# Shaping a minibinder against RecX

The binder covers a helical patch on the regulatory protein RecX from Pelotomaculum. Small and nonpolar residues share this surface with a threonine, a tyrosine, acidic side chains and several arginines. All structures and binding effects described here are computed rather than measured, and the predictions may be mistaken.

Target sequence, possibly one domain of the protein: METELERAKTAAYRLLSCRRRTKHEIEQRLEQKGFSRDITVQVLTVLADYGYINDREFACFWIEQRLAKKGFRLIKQELLVKGVEAEIIGECLAAAGEEAEYTAAMQQALKKVESSSGNYSFTRLAGFLERRGFSYDTIGRVCRDISGKAGLA

Starting binder, 88 residues: SREELQRRFLENLERYREFMREYGHHGHGHHSEEERALNRSHERIIDAFTRKYEPIVAAGLVDELTEAEAFHVQLATQLMKSYLKRNQ

On binder helix 2, S41 and R44 make polar contacts with target E130, H42 meets target T123, and K52 pairs with target D137. Binder I45, A48 and F49 gather around target Y136. On helix 3, F71 and L75 rest against target C143. Each variant adds binder substitutions to the working design, the best one so far, and is compared with it.

## 1. F71Y

What does a single added hydroxyl, F71Y, do on helix 3?

Result: Predicted affinity decreases sharply. F71 lies against target C143 and R144, whereas the tyrosine variant cannot be placed reliably on the target. The hydroxyl may be hard to accommodate in this setting. The starting design stays.

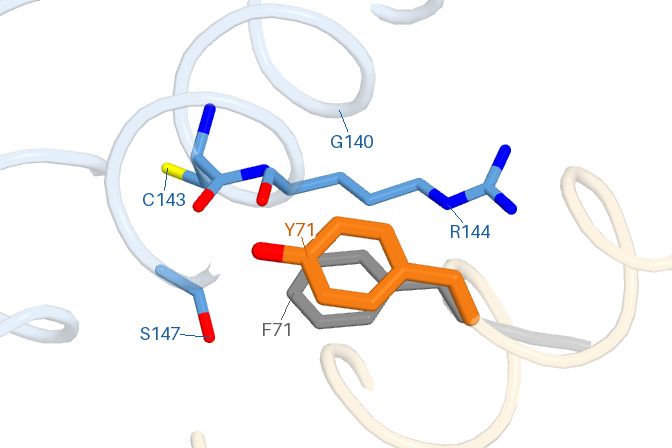
F71Y laid onto the earlier pose, with the old side chain gray, the new one orange, and target G140, C143, R144 and S147 blue. Dashes in these pictures mark polar contacts in a single prediction; some don't hold up in repeat predictions, and the text doesn't count them.

## 2. A37D+S41D+H42I+A59N

How does helix 2 respond to A37D+S41D+H42I+A59N?

Result: Predicted binding is much weaker, and the set is dropped. S41 originally hydrogen bonds to target E130, and H42 to the backbone of target T123. No dependable complex emerges for the variant. D41 could repel E130, though its effect is not isolated.

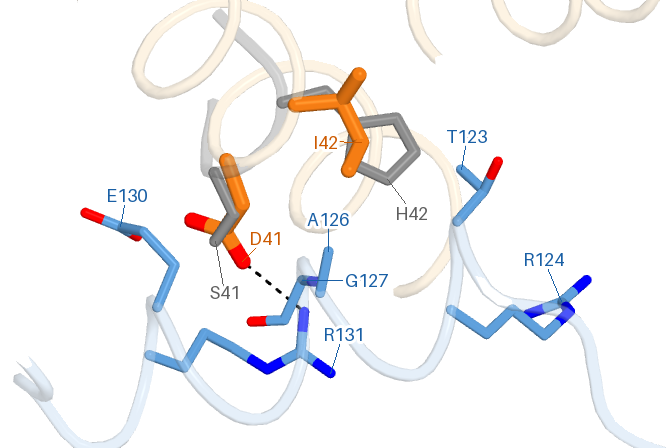
S41D and H42I near target T123, G127, E130 and R131.

## 3. F49L

What if F49L trades an aromatic ring on helix 2 for a branched side chain?

Result: This is expected to be a far weaker binder, so F49 remains. Its ring contacts target Y136, and with leucine the binder's placement becomes uncertain. Hydrophobicity alone may not replace the ring's size and flat face.

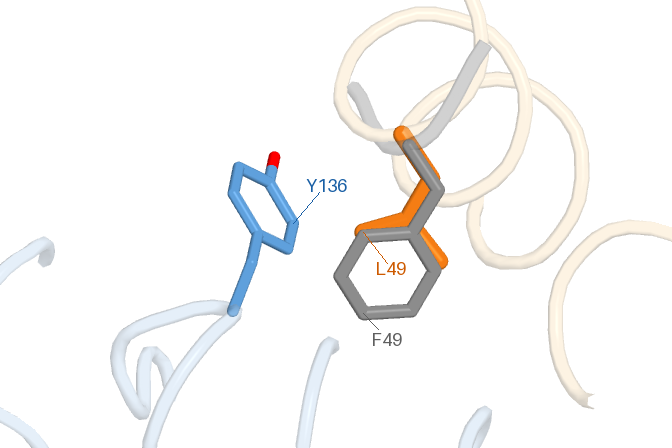
F49L beside target Y136.

## 4. E35D

Does it matter if E35D shortens an acidic side chain on helix 2?

Result: Predicted affinity increases, and E35D enters the working design. E35 has no consistent partner on the target, while D35 brushes target R124. Attraction between opposite charges may help, but so faint a contact is an incomplete explanation.

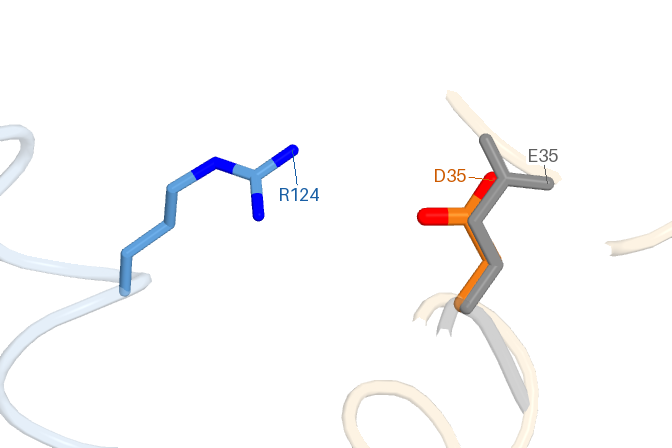
E35D beside target R124.

## 5. F71Y

With D35 in place, how does F71Y fare?

Result: The substitution is again predicted to destabilize the complex greatly, and is left out. The contacts of F71 with target C143 and R144 give way to an unresolved arrangement. D35 apparently does not help this site accept tyrosine.

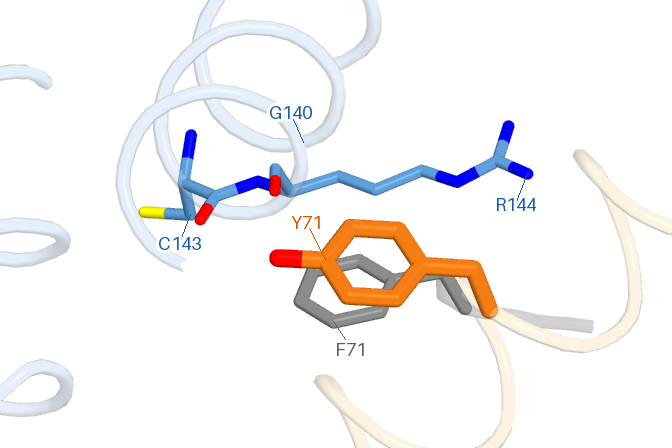
F71Y overlaid on the earlier pose, with target G140, C143 and R144.

## 6. L75F

What follows when L75F puts a larger nonpolar group on helix 3?

Result: Predicted binding is far weaker, so L75 stays. Leucine meets target C143, while phenylalanine also reaches F122, A126, I139 and G140. Binder R44 additionally picks up target Y136. These gains do not explain the loss, a reminder that touching more surface need not mean fitting it better.

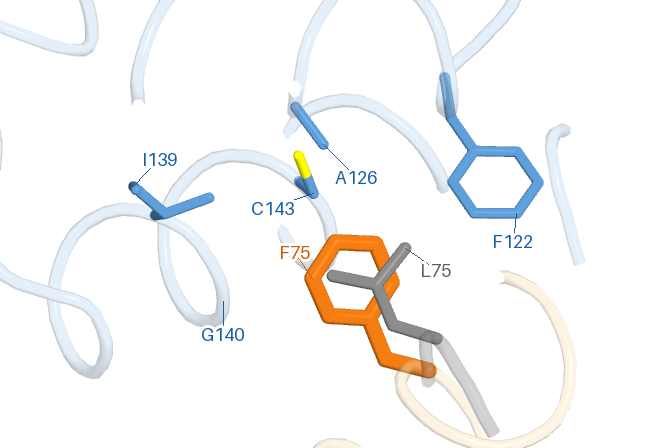
L75F among target F122, A126, I139, G140 and C143.

## 7. S41R

What happens when S41R places a long, positive side chain on helix 2?

Result: Predicted affinity decreases steeply, and serine is retained. S41 sits against target G127 and hydrogen bonds to E130, but the arginine variant has no trustworthy binding geometry. Although its charge complements E130, arginine may be too bulky where the helices approach closely.

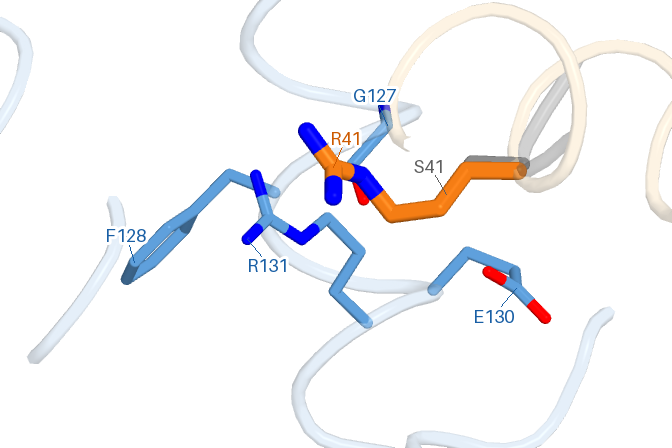
S41R superimposed on the earlier pose, with target G127, F128, E130 and R131.

## 8. E34K+R44M+E67Q

How does redistributing charge across helices 2 and 3 with E34K+R44M+E67Q play out?

Result: The variant is expected to be a much weaker binder and is set aside. M44 lies against target E130 and Y136 but cannot form the salt bridge that R44 makes with E130. Position 34 still lacks a steady partner, and position 67 still skims target R144. The lost bridge is a plausible cause, though removing acids may also reduce attraction to the target's arginines.

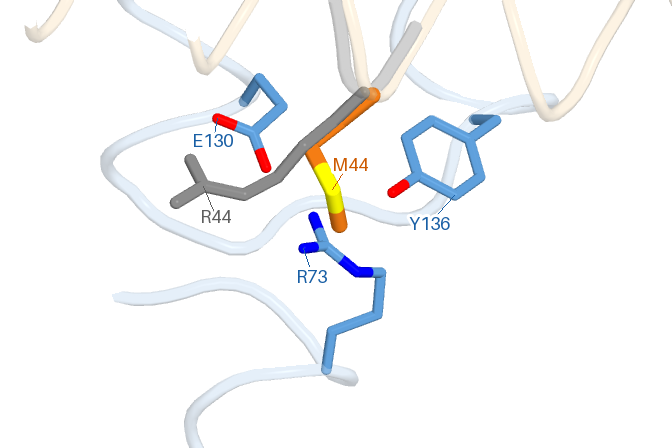
R44M with target R73, E130 and Y136.

## 9. S41D+R44H+K52Q+L75M

What comes of S41D+R44H+K52Q+L75M, which makes helix 2 more negative and adds a methionine to helix 3?

Result: The combination is predicted to destabilize the complex severely and is discarded. Beforehand, S41 and R44 bond to target E130, K52 grazes target D137, and L75 meets target C143. Afterward, the docking is too uncertain to read. Adding an acid while removing positive charges plausibly suits this acidic stretch poorly.

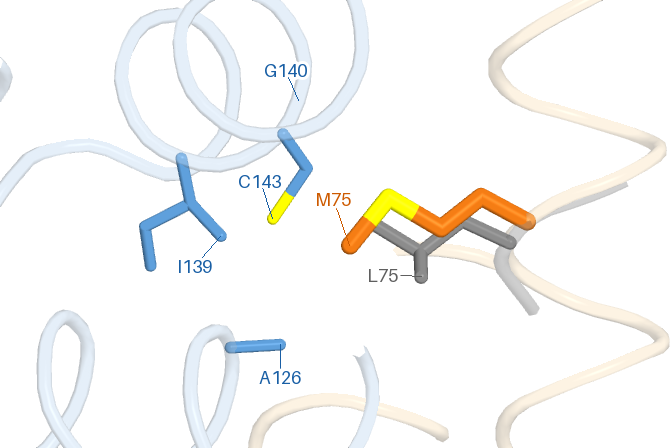
L75M laid onto the earlier pose, near target A126, I139, G140 and C143.

## 10. P55D+E67D+H72D

What do three aspartates, P55D+E67D+H72D, do to helices 2 and 3?

Result: Predicted binding is stronger, and all three carry forward. Position 55 has no lasting target contact either way, and D67 gives up a marginal one with target R144. H72 rests on target D137 and G140, whereas D72 only grazes G140. Binder F71 meanwhile gains target S147. The contacts offer no clear explanation, though a small shift of helix 3 or the added negative charge might contribute.

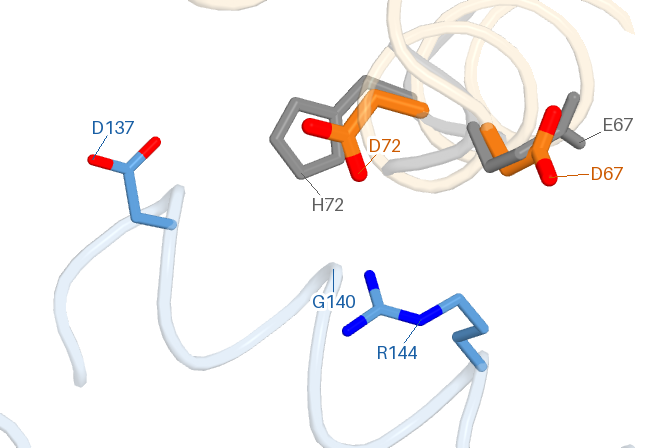
H72D and E67D with target D137, G140 and R144.

## 11. D35L+A48G+A68Y

Where does D35L+A48G+A68Y, spanning both contact helices, lead?

Result: There is a large decrease in predicted affinity, and the working design stands. In it, D35 brushes target R124, A48 meets target Y136 and A68 meets target R144. The variant finds no convincing placement. Glycine may loosen helix 2, tyrosine may crowd R144, and the earlier benefit of D35 is presumably lost.

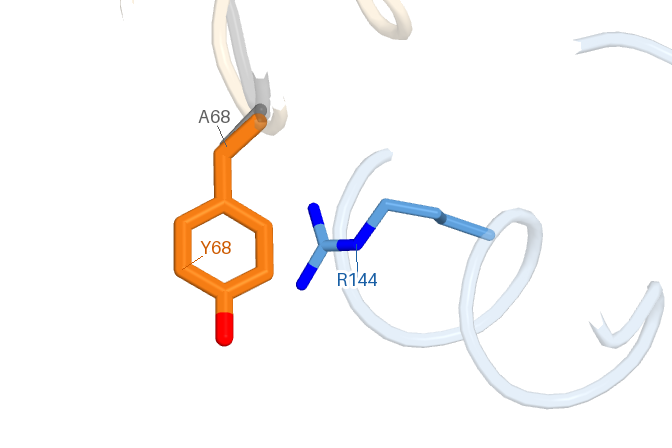
A68Y beside target R144.

## 12. A37D+H42I+I45L+L75M

How about A37D+H42I+I45L+L75M, mostly on helix 2?

Result: Predicted affinity is essentially unchanged, and the set is not adopted. D37, like alanine, hardly reaches target R131. I42 stays against target T123 without histidine's backbone hydrogen bond, while L45 adds target I139 and M75 adds target F122. Elsewhere, binder F49 swaps target Y136 for G140, binder L79 reaches F122, and binder S82 hydrogen bonds to T123. Gains and losses may cancel.

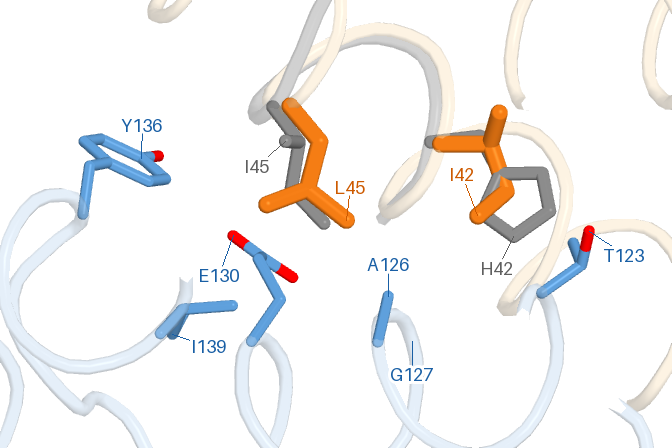
I45L and H42I with target T123, A126, E130, Y136 and I139.

## 13. A37E+L38Q+D72Y

What is the effect of A37E+L38Q+D72Y, with polar groups on helix 2 and a ring on helix 3?

Result: Predicted binding is weaker, so none is kept. E37 and Y72 make fuller contact than their predecessors with target R131 and G140, respectively. However, L38 sits firmly against target R124, while Q38 merely skims R124 and R131. Losing that nonpolar contact, or the charge of D72, may outweigh the gains.

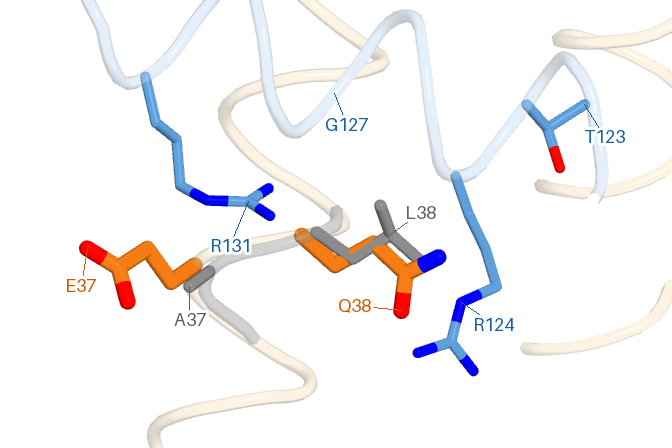
L38Q and A37E near target T123, R124, G127 and R131.

## 14. H42I+A48Y+F71Y+L75F

How does the aromatic-rich set H42I+A48Y+F71Y+L75F behave across the two helices?

Result: It is predicted to stabilize the complex and becomes the working design. Y48 keeps alanine's contact with target Y136 and adds a hydrogen bond to D137. F75 extends from target C143 to A126, I139 and G140, while Y71 holds target C143 and R144 but loses S147. I42 touches target T123 without the backbone hydrogen bond.

Elsewhere, binder L38 gains contact with T123, binder S82 hydrogen bonds to it, and binder I45 reaches I139. Binder R44 loses its packing against target E130 but keeps the salt bridge.

F71Y and L75F each sharply lower predicted affinity alone in earlier designs, so context evidently matters. Y48 might seat the binder in a way that accommodates both rings, but no variant tests it separately.

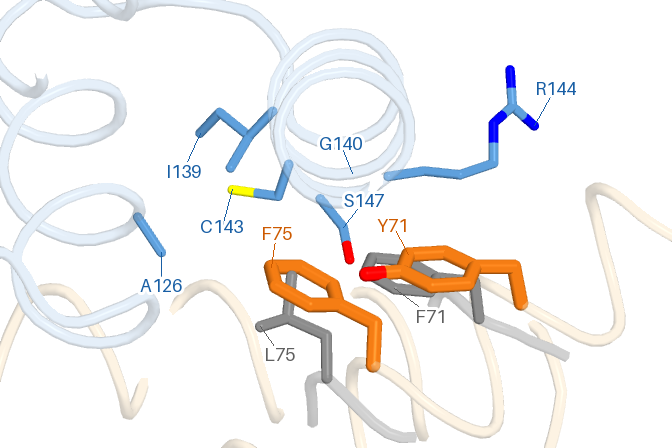
F71Y and L75F with target A126, I139, G140, C143, R144 and S147.

## 15. I45N+F49Y+F75W

What happens when I45N+F49Y+F75W brings hydrogen-bonding groups to three nonpolar positions?

Result: A far weaker binder is expected, and the set is rejected. I45 and F49 both cover target Y136, and I45 and F75 share target A126 and I139. The variant yields no reliable interface. Burying unpaired polar groups could be costly here, and tryptophan may be too large.

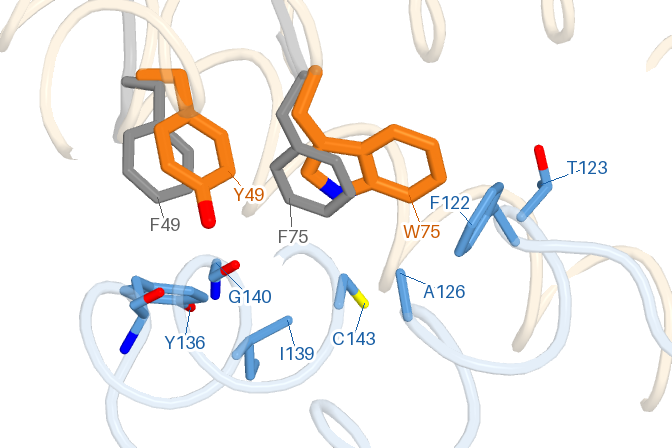
F75W and F49Y overlaid on the earlier pose, with target F122, A126, Y136, I139 and C143.

## 16. L38I+F49M+F75Y

How do the chemically modest exchanges L38I+F49M+F75Y compare?

Result: Predicted affinity decreases greatly, leaving the working design as it is. L38 normally meets target T123 and R124, F49 meets target Y136, and F75 covers the target around I139. Their replacements cannot be positioned with confidence. Losing the ring at 49 echoes F49L, though a buried hydroxyl at 75 or altered branching at 38 could also contribute.

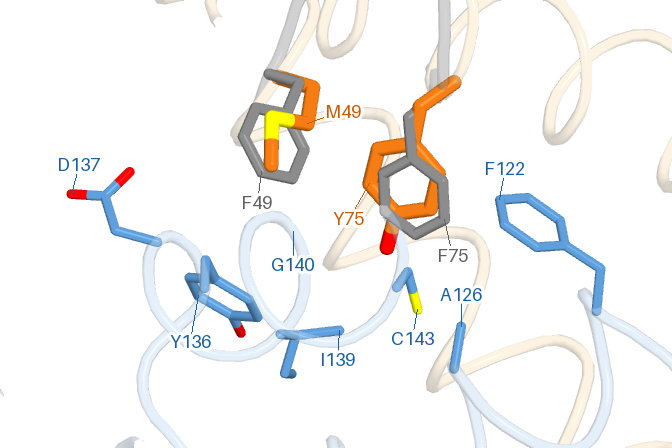
F75Y and F49M among target F122, A126, Y136, I139 and C143.

## 17. L38E+I42H+R44H+Y71Q

What does the polar set L38E+I42H+R44H+Y71Q do on helices 2 and 3?

Result: Predicted binding is about the same, and the working design is retained. E38 exchanges leucine's contacts with target T123 and R124 for a salt bridge to R131. H42 regains its bond to the T123 backbone, H44 replaces the salt bridge to target E130 with a hydrogen bond, and Q71 leaves target C143 but hydrogen bonds to R144. Binder S41 gains a hydrogen bond to R131 and binder D72 pairs with R144, while binder S82 loses its bond to T123. A different polar network appears to serve about equally well.

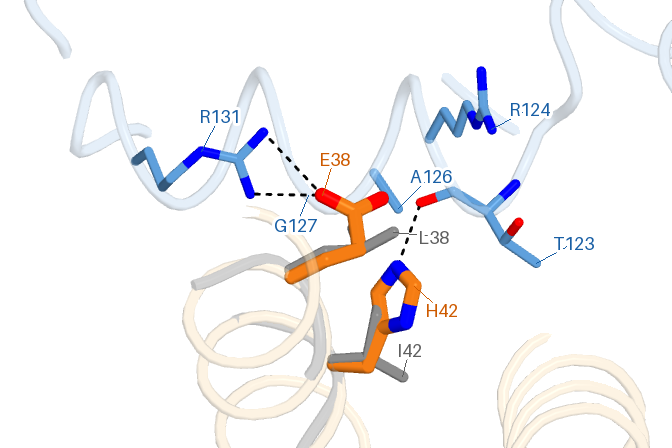
L38E and I42H near target T123, R124, A126, G127 and R131.

## What the predictions favor

The best design is variant 14, expected to be a far stronger binder than the start. It carries E35D+H42I+A48Y+P55D+E67D+F71Y+H72D+L75F.

Final sequence: SREELQRRFLENLERYREFMREYGHHGHGHHSEEDRALNRSIERIIDYFTRKYEDIVAAGLVDELTDAEAYDVQFATQLMKSYLKRNQ

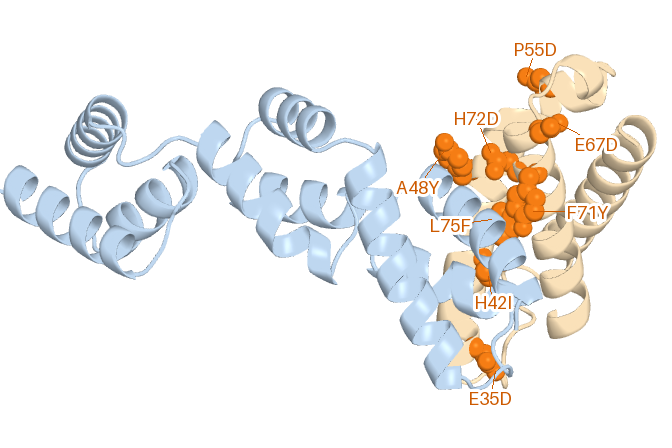
The whole final complex, with the target pale blue, the binder pale orange, and side chains that differ from the start as orange spheres.

The predictions favor a nonpolar center over target A126, Y136, I139, G140 and C143. The binder supplies it with an aliphatic residue at 45 and phenylalanines at 49 and 75. F75 and Y71 are favored only as part of the set with I42 and Y48, so they are best treated as a package.

Around that center, the modelled interface gives the target's acids polar partners: a small serine at 41 and a hydrogen-bond donor at 44 for E130, and Y48 and K52 for D137. Binder L38, I42 and S82 cover target T123. Positions 38, 42 and 71 also accept polar residues in a combination that bonds to the target. Aspartate is favored at 35, and as a group at 55, 67 and 72, even though D72 ends up near the like charge of target D137.

The predictions argue against charge or bulk at 41 and against removing the ring at 49. Less directly, because these changes come in combinations, they also disfavor a nonpolar residue at 44 and polar groups at 45, 49 or 75.